The starting design, a helical minibinder of 83 residues, lay against a largely helical, hydrophobic patch of the putative nuclease HARBI1 from Strongyloidea.

Target sequence: MVGAIDGTHVKIIAPRESEDSYVSRKGYHSINVGAIADLDTKFLWISVAFPGKALDSRVFRSNVLYRDFSAGRKQGVLLGDSAYRLENFLLKPYLGDRMTEPQRRFTEALQRGRVCVGRAFEALKRQFLSLHTELQYDPESAAKIINAAVCLRNLCIATSERVH

Starting design: QEKREMIIVLKKVLKAMIYNDPKKTKKYFKIAVKMIKNADEDDEFSRKIRAVLKALSSFQIESGLLSDDDIKDFKAIKKALNQ

Predicted complex (target, then binder):
Amino acid sequence: MVGAIDGTHVKIIAPRESEDSYVSRKGYHSINVGAIADLDTKFLWISVAFPGKALDSRVFRSNVLYRDFSAGRKQGVLLGDSAYRLENFLLKPYLGDRMTEPQRRFTEALQRGRVCVGRAFEALKRQFLSLHTELQYDPESAAKIINAAVCLRNLCIATSERVH
Amino acid sequence: QEKREMIIVLKKVLKAMIYNDPKKTKKYFKIAVKMIKNADEDDEFSRKIRAVLKALSSFQIESGLLSDDDIKDFKAIKKALNQ
């Protein structure tokens, strides 16, 4: 598996239970949707199980996919941001203003390769979830809608369907 | 081209659900079910579309937003998808 890993927040109505867990760092209620996307913006992996307070790195580390990579049962390379833990299977940018020139070039190439997961999220939200729409559903129901939208996005790519 | 039309109809289903419009949701669900019944293929695309429709039909039945007549119609749709 080769792809870029990131998270995106999908806004939901305040849940009846565990409301505080769903408050994102920006103050709105959300699900933190974790995903891996390939260069064609196809979703290779998705998590809809974590509330908006959860960090992207926690969403990934809590998943069986992380365990499979860590144990060597799954081969590949993931492109992450600086918030992810450094792993043998995960590349992340260098930070700071004291980078060597090779480190800077590596970081720039990594960021160019990670554009695909951002584009995958943008397409998902625009085509199937409406970018700024708050889902008027509890987290379990919202997760089902998000899963359906991800499936339809991948089917749209497979059929070369164009977006309006 | 049928596959493209199916995706467009399902996008309309999701939009209607997100905007909480049960009349449009039912309209587009019925169109989608008719299209998938007319497809005799048991390919991966058709199986995934049926799985999406089944999950969304169950969700609609449980939503509390439908009339008794609409719930009956969605139950019939869900049963038809199971064959």
């Amino acid at each position: 598996m080769v792809g870029a890993i990131d998270g995106t927040h999908v806004k939901i109505i305040a849940p009846r239970e565990s409301e505080d867990s769903y408050v994102s760092r920006k103050g709105y209620h959300s699900i933190n949707v974790g995903a891996i996307a390939d260069l064609d913006t196809k979703f290779l992996w998705i998590s809809v199980a974590f509330p908006g307070k959860a960090l992207d790195s926690r969403v990934f580390r809590s998943n069986v996919l992380y365990r499979d990579f860590s144990a060597g049962r799954k081969q590949g390379v993931l492109l992450g941001d600086s918030a992810y833990r450094l792993e043998n299977f995960l590349l992340k940018p260098y930070l700071g203003d004291r980078m060597t020139e090779p480190q800077r070039r590596f970081t720039e190439a990594l960021q160019r390769g990670r554009v695909c997961v951002g584009r995958a999220f943008e397409a998902l939200k625009r085509q199937f979830l409406s970018l700024h729409t708050e889902l008027q559903y509890d987290p379990e129901s919202a997760a089902k809608i998000i899963n359906a939208a991800v499936c339809l996005r991948n089917l749209c790519i497979a059929t070369s369907e164009r977006v309006h | 081209q049928e596959k493209r039309e199916m995706i467009i109809v399902l996008k309309k289903v999701l939009k209607a659900m997100i905007y909480n419009d049960p009349k449009k949701t039912k309209k587009y669900f019925k169109i989608a079910v008719k299209m998938i019944k007319n497809a005799d293929e048991d390919d991966e695309f058709s199986r995934k579309i049926r799985a999406v429709l089944k999950a969304l039909s169950s969700f609609q039945i449980e939503s509390g937003l439908l009339s008794d007549d609409d719930i009956k119609d969605f139950k019939a749709i869900k049963k038809a998808l199971n064959q």

The binder's first helix rested on target residues including Phe128, Ala149 and Leu152. Its third helix covered the target's Ala148 and Leu155, and its fourth reached Tyr137 and Ser141. Throughout, residues numbered above 100 belong to the target and the rest to the binder.

All structures and outcomes were computed, and none was measured in a laboratory. Each variant was built from and compared with the reference, the best design up to that point.

## Variant 1: I7G, K11Y, L14Y

Ile7, Lys11 and Leu14 all touched the target's Phe128, with Leu14 also meeting Ala149 and Leu152. The modelled interface deteriorated sharply, and the binder could not be placed reliably. Glycine may have weakened the helix, or the tyrosines crowded its contact face.

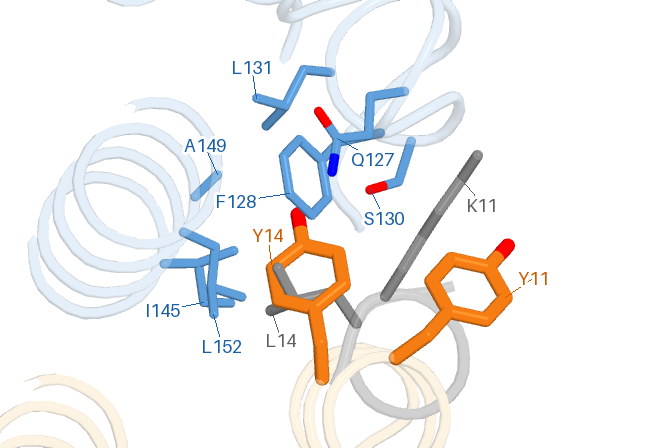
L14Y and K11Y near target Gln127, Phe128 and Ala149, with old side chains gray, new ones orange and target residues blue. These views use one predicted model apiece and draw its polar contacts as dashes; the description keeps to bonds found in a majority of the models.

## Variant 2: L10Y, L14F, Y19S

Leu10 and Leu14 shared the target's Leu152, while Tyr19 grazed Ser130 and Thr133. This variant came out far behind in the prediction. No dependable pose emerged, perhaps because the rings were too bulky for the leucine sites.

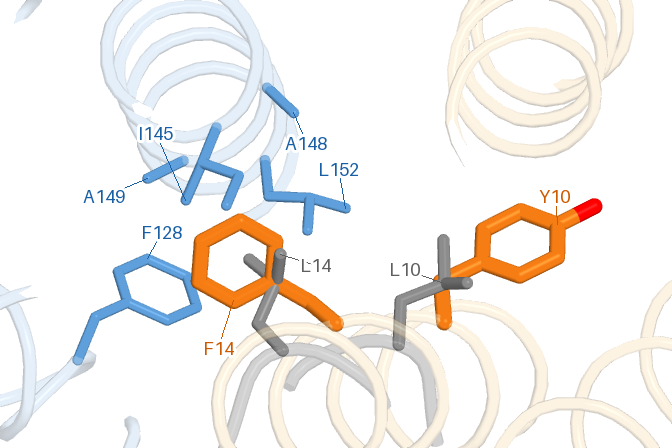
L14F and L10Y beside target Phe128, Ala149 and Leu152.

## Variant 3: N20H, A55L, F59D

Asn20 and Ala55 had no steady partners, whereas Phe59 lay against Tyr137, Ser141 and Ile145. The modelled interaction got much stronger, and this variant became the reference. His20 hydrogen-bonded to the Gln136 backbone and leaned on Tyr137, Leu55 reached Asn147, and Asp59 made no lasting contact. The new footholds plausibly outweighed the lost ring, though no substitution was tested alone.

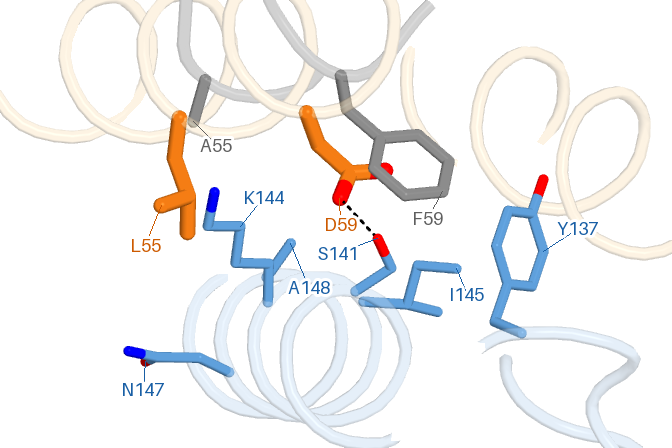
F59D and A55L with target Tyr137, Ser141, Ile145 and Asn147.

## Variant 4: A39M, I49V, S63R

Of the replaced residues, only Ile49 in the third helix touched the target, at Leu155. The combination was computed to be favorable and was carried forward. Val49 merely brushed Leu155, and Met39 and Arg63 found no partners, but Ile61 gained a backbone hydrogen bond to Ser141. The benefit may have come indirectly, from a better-seated fourth helix.

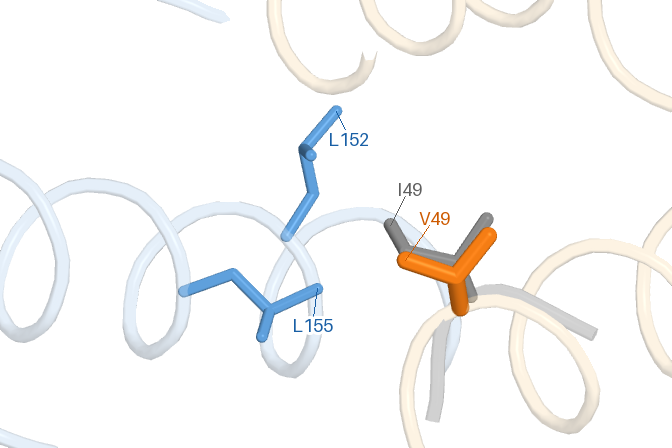
I49V beside target Leu152 and Leu155.

## Variant 5: I7A, L14F, S58T

Ile7 now rested on Leu155, Cys156 and Thr159, Leu14 on Phe128 and Ala149, and the loop residue Ser58 on Lys144. The substitutions were expected to hurt badly, leaving no credible binding arrangement. Lost packing at position 7 and excess bulk at 14 were both possible causes.

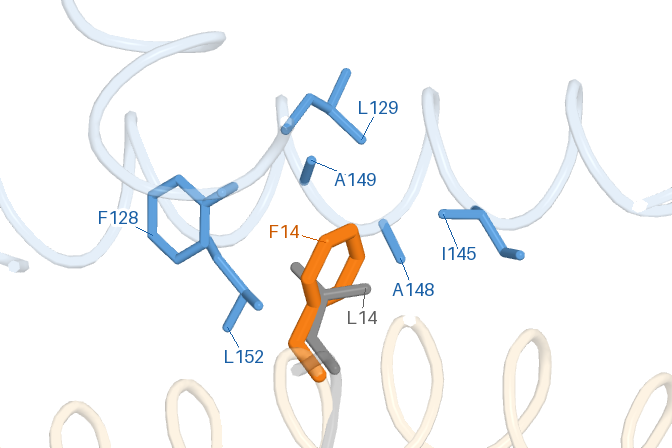
L14F among target Phe128, Ile145, Ala149 and Leu152.

## Variant 6: L14W, L55N, Q60K

Leu14 sat against Phe128 and Ala149, and Leu55 against Asn147 and Ala148. Gln60, in the fourth helix, hydrogen-bonded to Glu140 and Lys144 and, through backbone, to Ser141. The modelled interaction got far weaker.

Trp14 added contacts with Leu131 and Ile145, Asn55 bonded to the Lys144 backbone, and Lys60 formed salt bridges with Asp138 and Glu140. However, Ile18 left Leu129 and Leu135, and Ile61 lost its Ser141 bond. The new contacts apparently came at the expense of the wider fit.

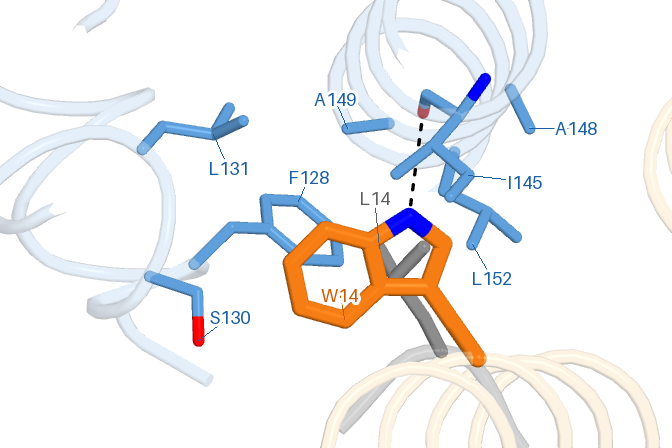
L14W among target Phe128, Leu131, Ile145 and Ala149.

## Variant 7: I7T, Y19Q, K48Q

Ile7 and Lys48 both touched Leu155, while Tyr19 had no stable contact. The prediction was essentially unchanged, and the reference stayed. Thr7 kept Leu155 and Cys156 but not Thr159, Gln48 still met Leu155, and Gln60 lost its Lys144 bond. Threonine, branched like isoleucine, probably preserved enough of the original shape.

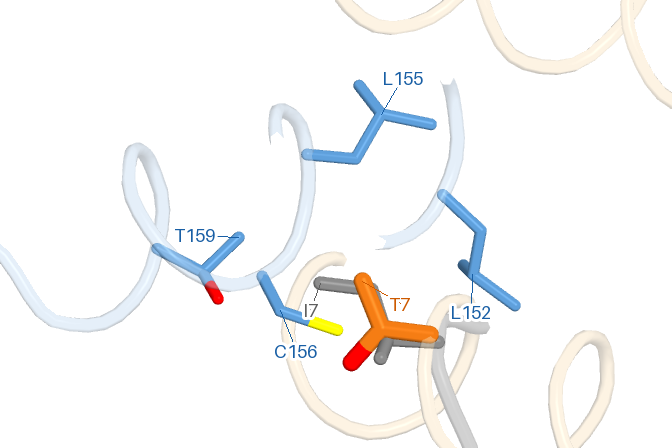
I7T beside target Leu155, Cys156 and Thr159.

## Variant 8: I18V, Q60M, L65H

Ile18 nestled among Leu129, Leu135 and Ile145, Gln60 held its polar partners, and Leu65 skimmed Tyr137. The changes were computed to be unfavorable. Val18 fell short of Ile145, Met60 disengaged, and Ile61 lost its Ser141 bond. New contacts, including His65 with Tyr137 and Asp59 with Ser141, seemingly could not compensate.

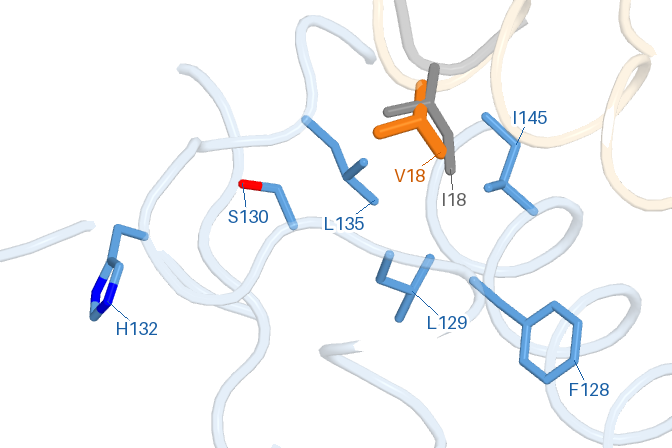
I18V among target Leu129, Leu135 and Ile145.

## Variant 9: F45R, Q60Y, I61L

Phe45 covered Leu155, while Gln60 and Ile61 both made backbone hydrogen bonds to Ser141. In the prediction, the variant fell far behind. Arg45 shifted to Thr159, Tyr60 only grazed the target, and Leu61 lay against Tyr137, Ser141 and Ile145. Both Ser141 bonds disappeared, a likely cost alongside the loss of aromatic cover for Leu155.

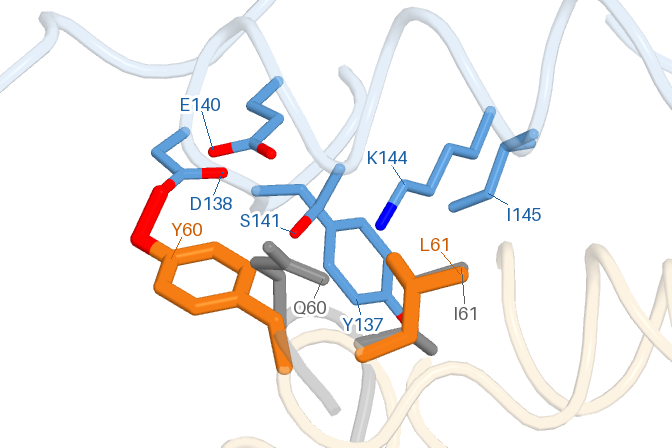
I61L and Q60Y near target Tyr137, Glu140 and Ser141.

## Variant 10: I7W, H20V, Q60A

Ile7 sat by Cys156, His20 bonded to the Gln136 backbone, and Gln60 engaged Glu140, Ser141 and Lys144. The modelled interface deteriorated severely, with no trustworthy placement. Valine and alanine cannot form side-chain hydrogen bonds, and tryptophan may have been too large for its site.

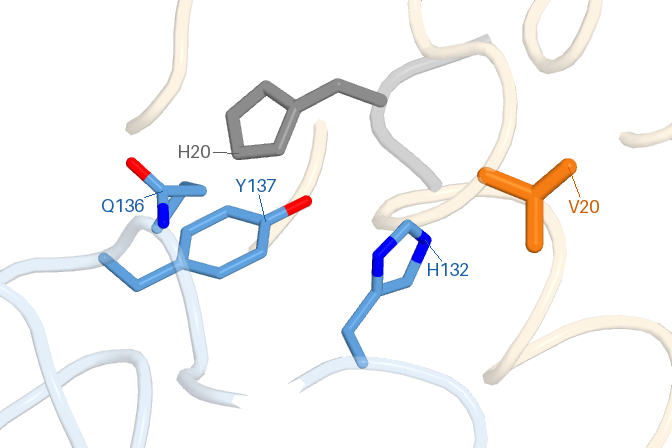
H20V, laid onto the earlier design's pose, near target His132, Gln136 and Tyr137.

## Variant 11: R4Y, I7K, L14F

Arg4 had no steady contact in the reference, while Ile7 and Leu14 formed part of the first helix's hydrophobic face. The set was computed to be strongly unfavorable, and the binder's position became uncertain. A charge beside Leu155 or a ring wedged against Phe128 could have been responsible.

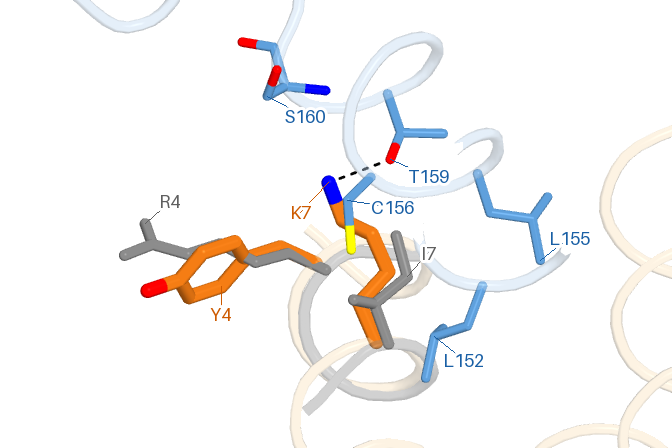
I7K and R4Y near target Leu155, Cys156 and Thr159.

## Variant 12: F45K, L55I, Q60M

Phe45 touched Leu155, Leu55 spanned Asn147 and Ala148, and Gln60 bonded around Glu140. These substitutions were expected to hurt greatly. Lys45 moved to Ala158 and Thr159, Ile55 moved to Lys144, and Met60 had no partner. Leu56 also lost Ile145, suggesting that the third helix had loosened from its hydrophobic bed.

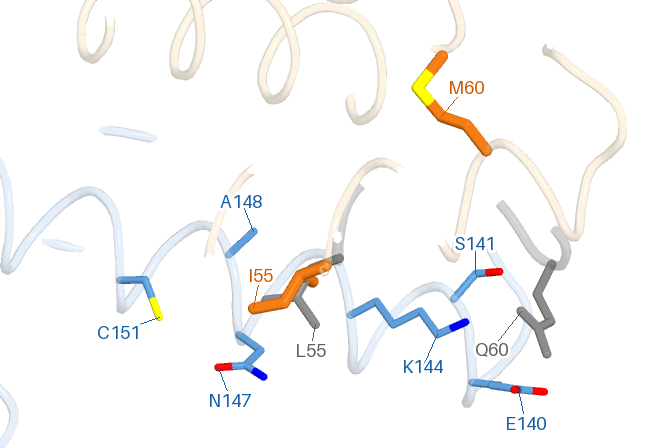
L55I and Q60M with target Glu140, Lys144, Asn147 and Ala148.

## Variant 13: I7F, F45M, I61Y

Ile7 and Phe45 both lay against Leu155, and Ile61 held Ser141. The modelled interaction weakened greatly. Phe7 kept only Cys156, Met45 touched Thr159 instead, Tyr61 disengaged, and Gln60 lost its bonds to Glu140 and Lys144. Losses at both ends of the interface probably added up.

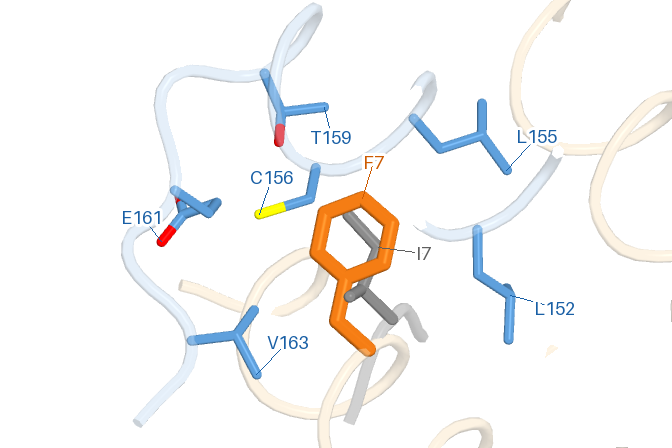
I7F near target Leu155, Cys156 and Thr159.

## Variant 14: I7R, K15Y, L56M

Ile7 contacted Leu155, Cys156 and Thr159, Lys15 brushed Gln127, and Leu56 covered Ile145 and Ala148. The variant came out behind in the prediction. Arg7 gained a salt bridge with Glu161 and a hydrogen bond to Thr159, while Tyr15 met Phe128 and the Gln127 backbone. Yet Arg7 missed Leu155 and Met56 missed Ile145, so the polar gains seemed a poor trade for hydrophobic packing.

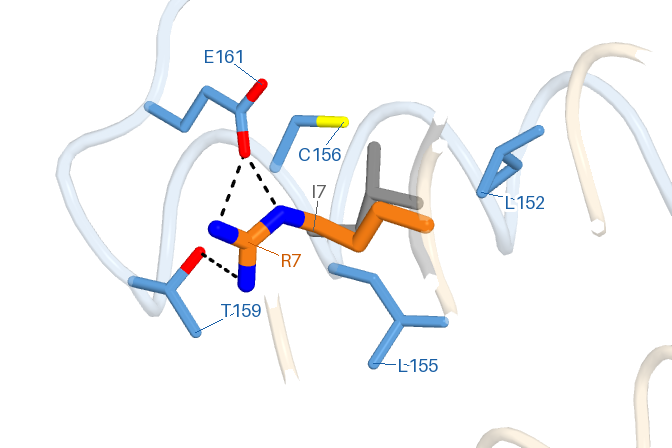
I7R near target Leu155, Thr159 and Glu161.

## Variant 15: Q1S, V9Q, K11A

Gln1 and Val9 had no steady contacts, and Lys11 lay on Phe128. The modelled interface improved, and all three substitutions were kept. Ser1 hydrogen-bonded to Glu161, Ala11 met Val163, and Gln9 stayed off the target. Lys15 gained a bond to the His164 backbone, and Ile18 reached Phe128. The small alanine may have made room for the target's C-terminal tail, although its contribution was not isolated.

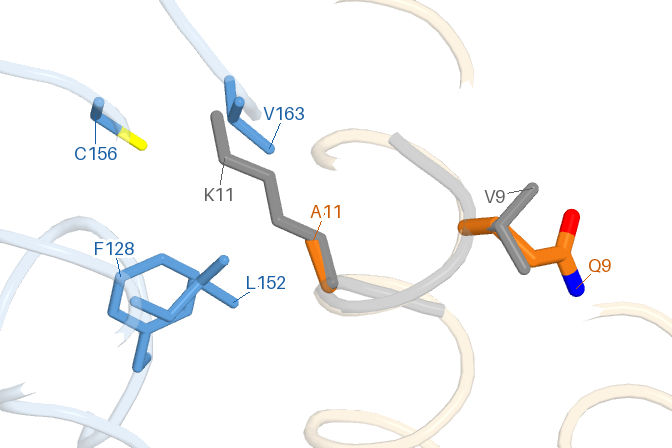
K11A and V9Q with target Phe128, Cys156 and Val163.

## The resulting design

Variant 15 was the best overall, far ahead of the start in the prediction and with a confidently modelled interface. It carried Q1S, V9Q, K11A, N20H, A39M, I49V, A55L, F59D and S63R.

Final sequence: SEKREMIIQLAKVLKAMIYHDPKKTKKYFKIAVKMIKNMDEDDEFSRKVRAVLKLLSSDQIERGLLSDDDIKDFKAIKKALNQ

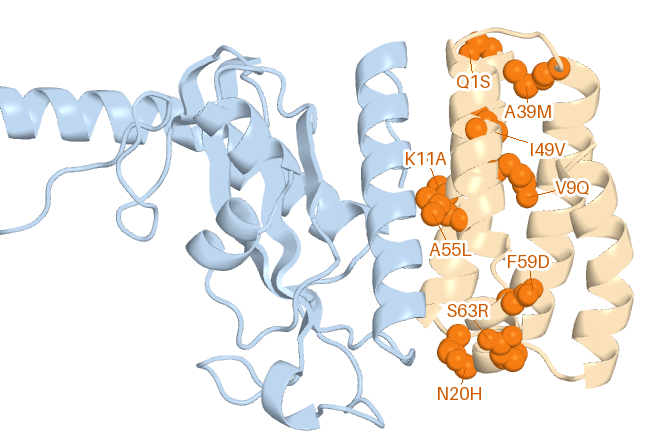
The final complex, with the target pale blue, the binder pale orange and side chains that differ from the start as orange spheres.

Because substitutions came in groups, preferences at single positions remained inferences. The predictions favored branched aliphatic side chains at Ile7, Leu10, Leu14 and Ile18, facing the target's hydrophobic surface around Phe128 and Leu152. Alongside them, they favored Phe45 over Leu155, and Leu55 and Leu56 around Ala148. Threonine appeared tolerable at position 7.

At the rim, the favored designs made hydrogen bonds from His20 to Gln136, from Ser1 to Glu161, and through backbone from Gln60 and Ile61 to Ser141, with a small residue at 11 beside Val163. The predictions argued against aromatic residues at 14, against very small, aromatic or positively charged residues at 7, and against replacing Phe45, Gln60 or Ile61. Added salt bridges did not rescue variants that gave up existing packing.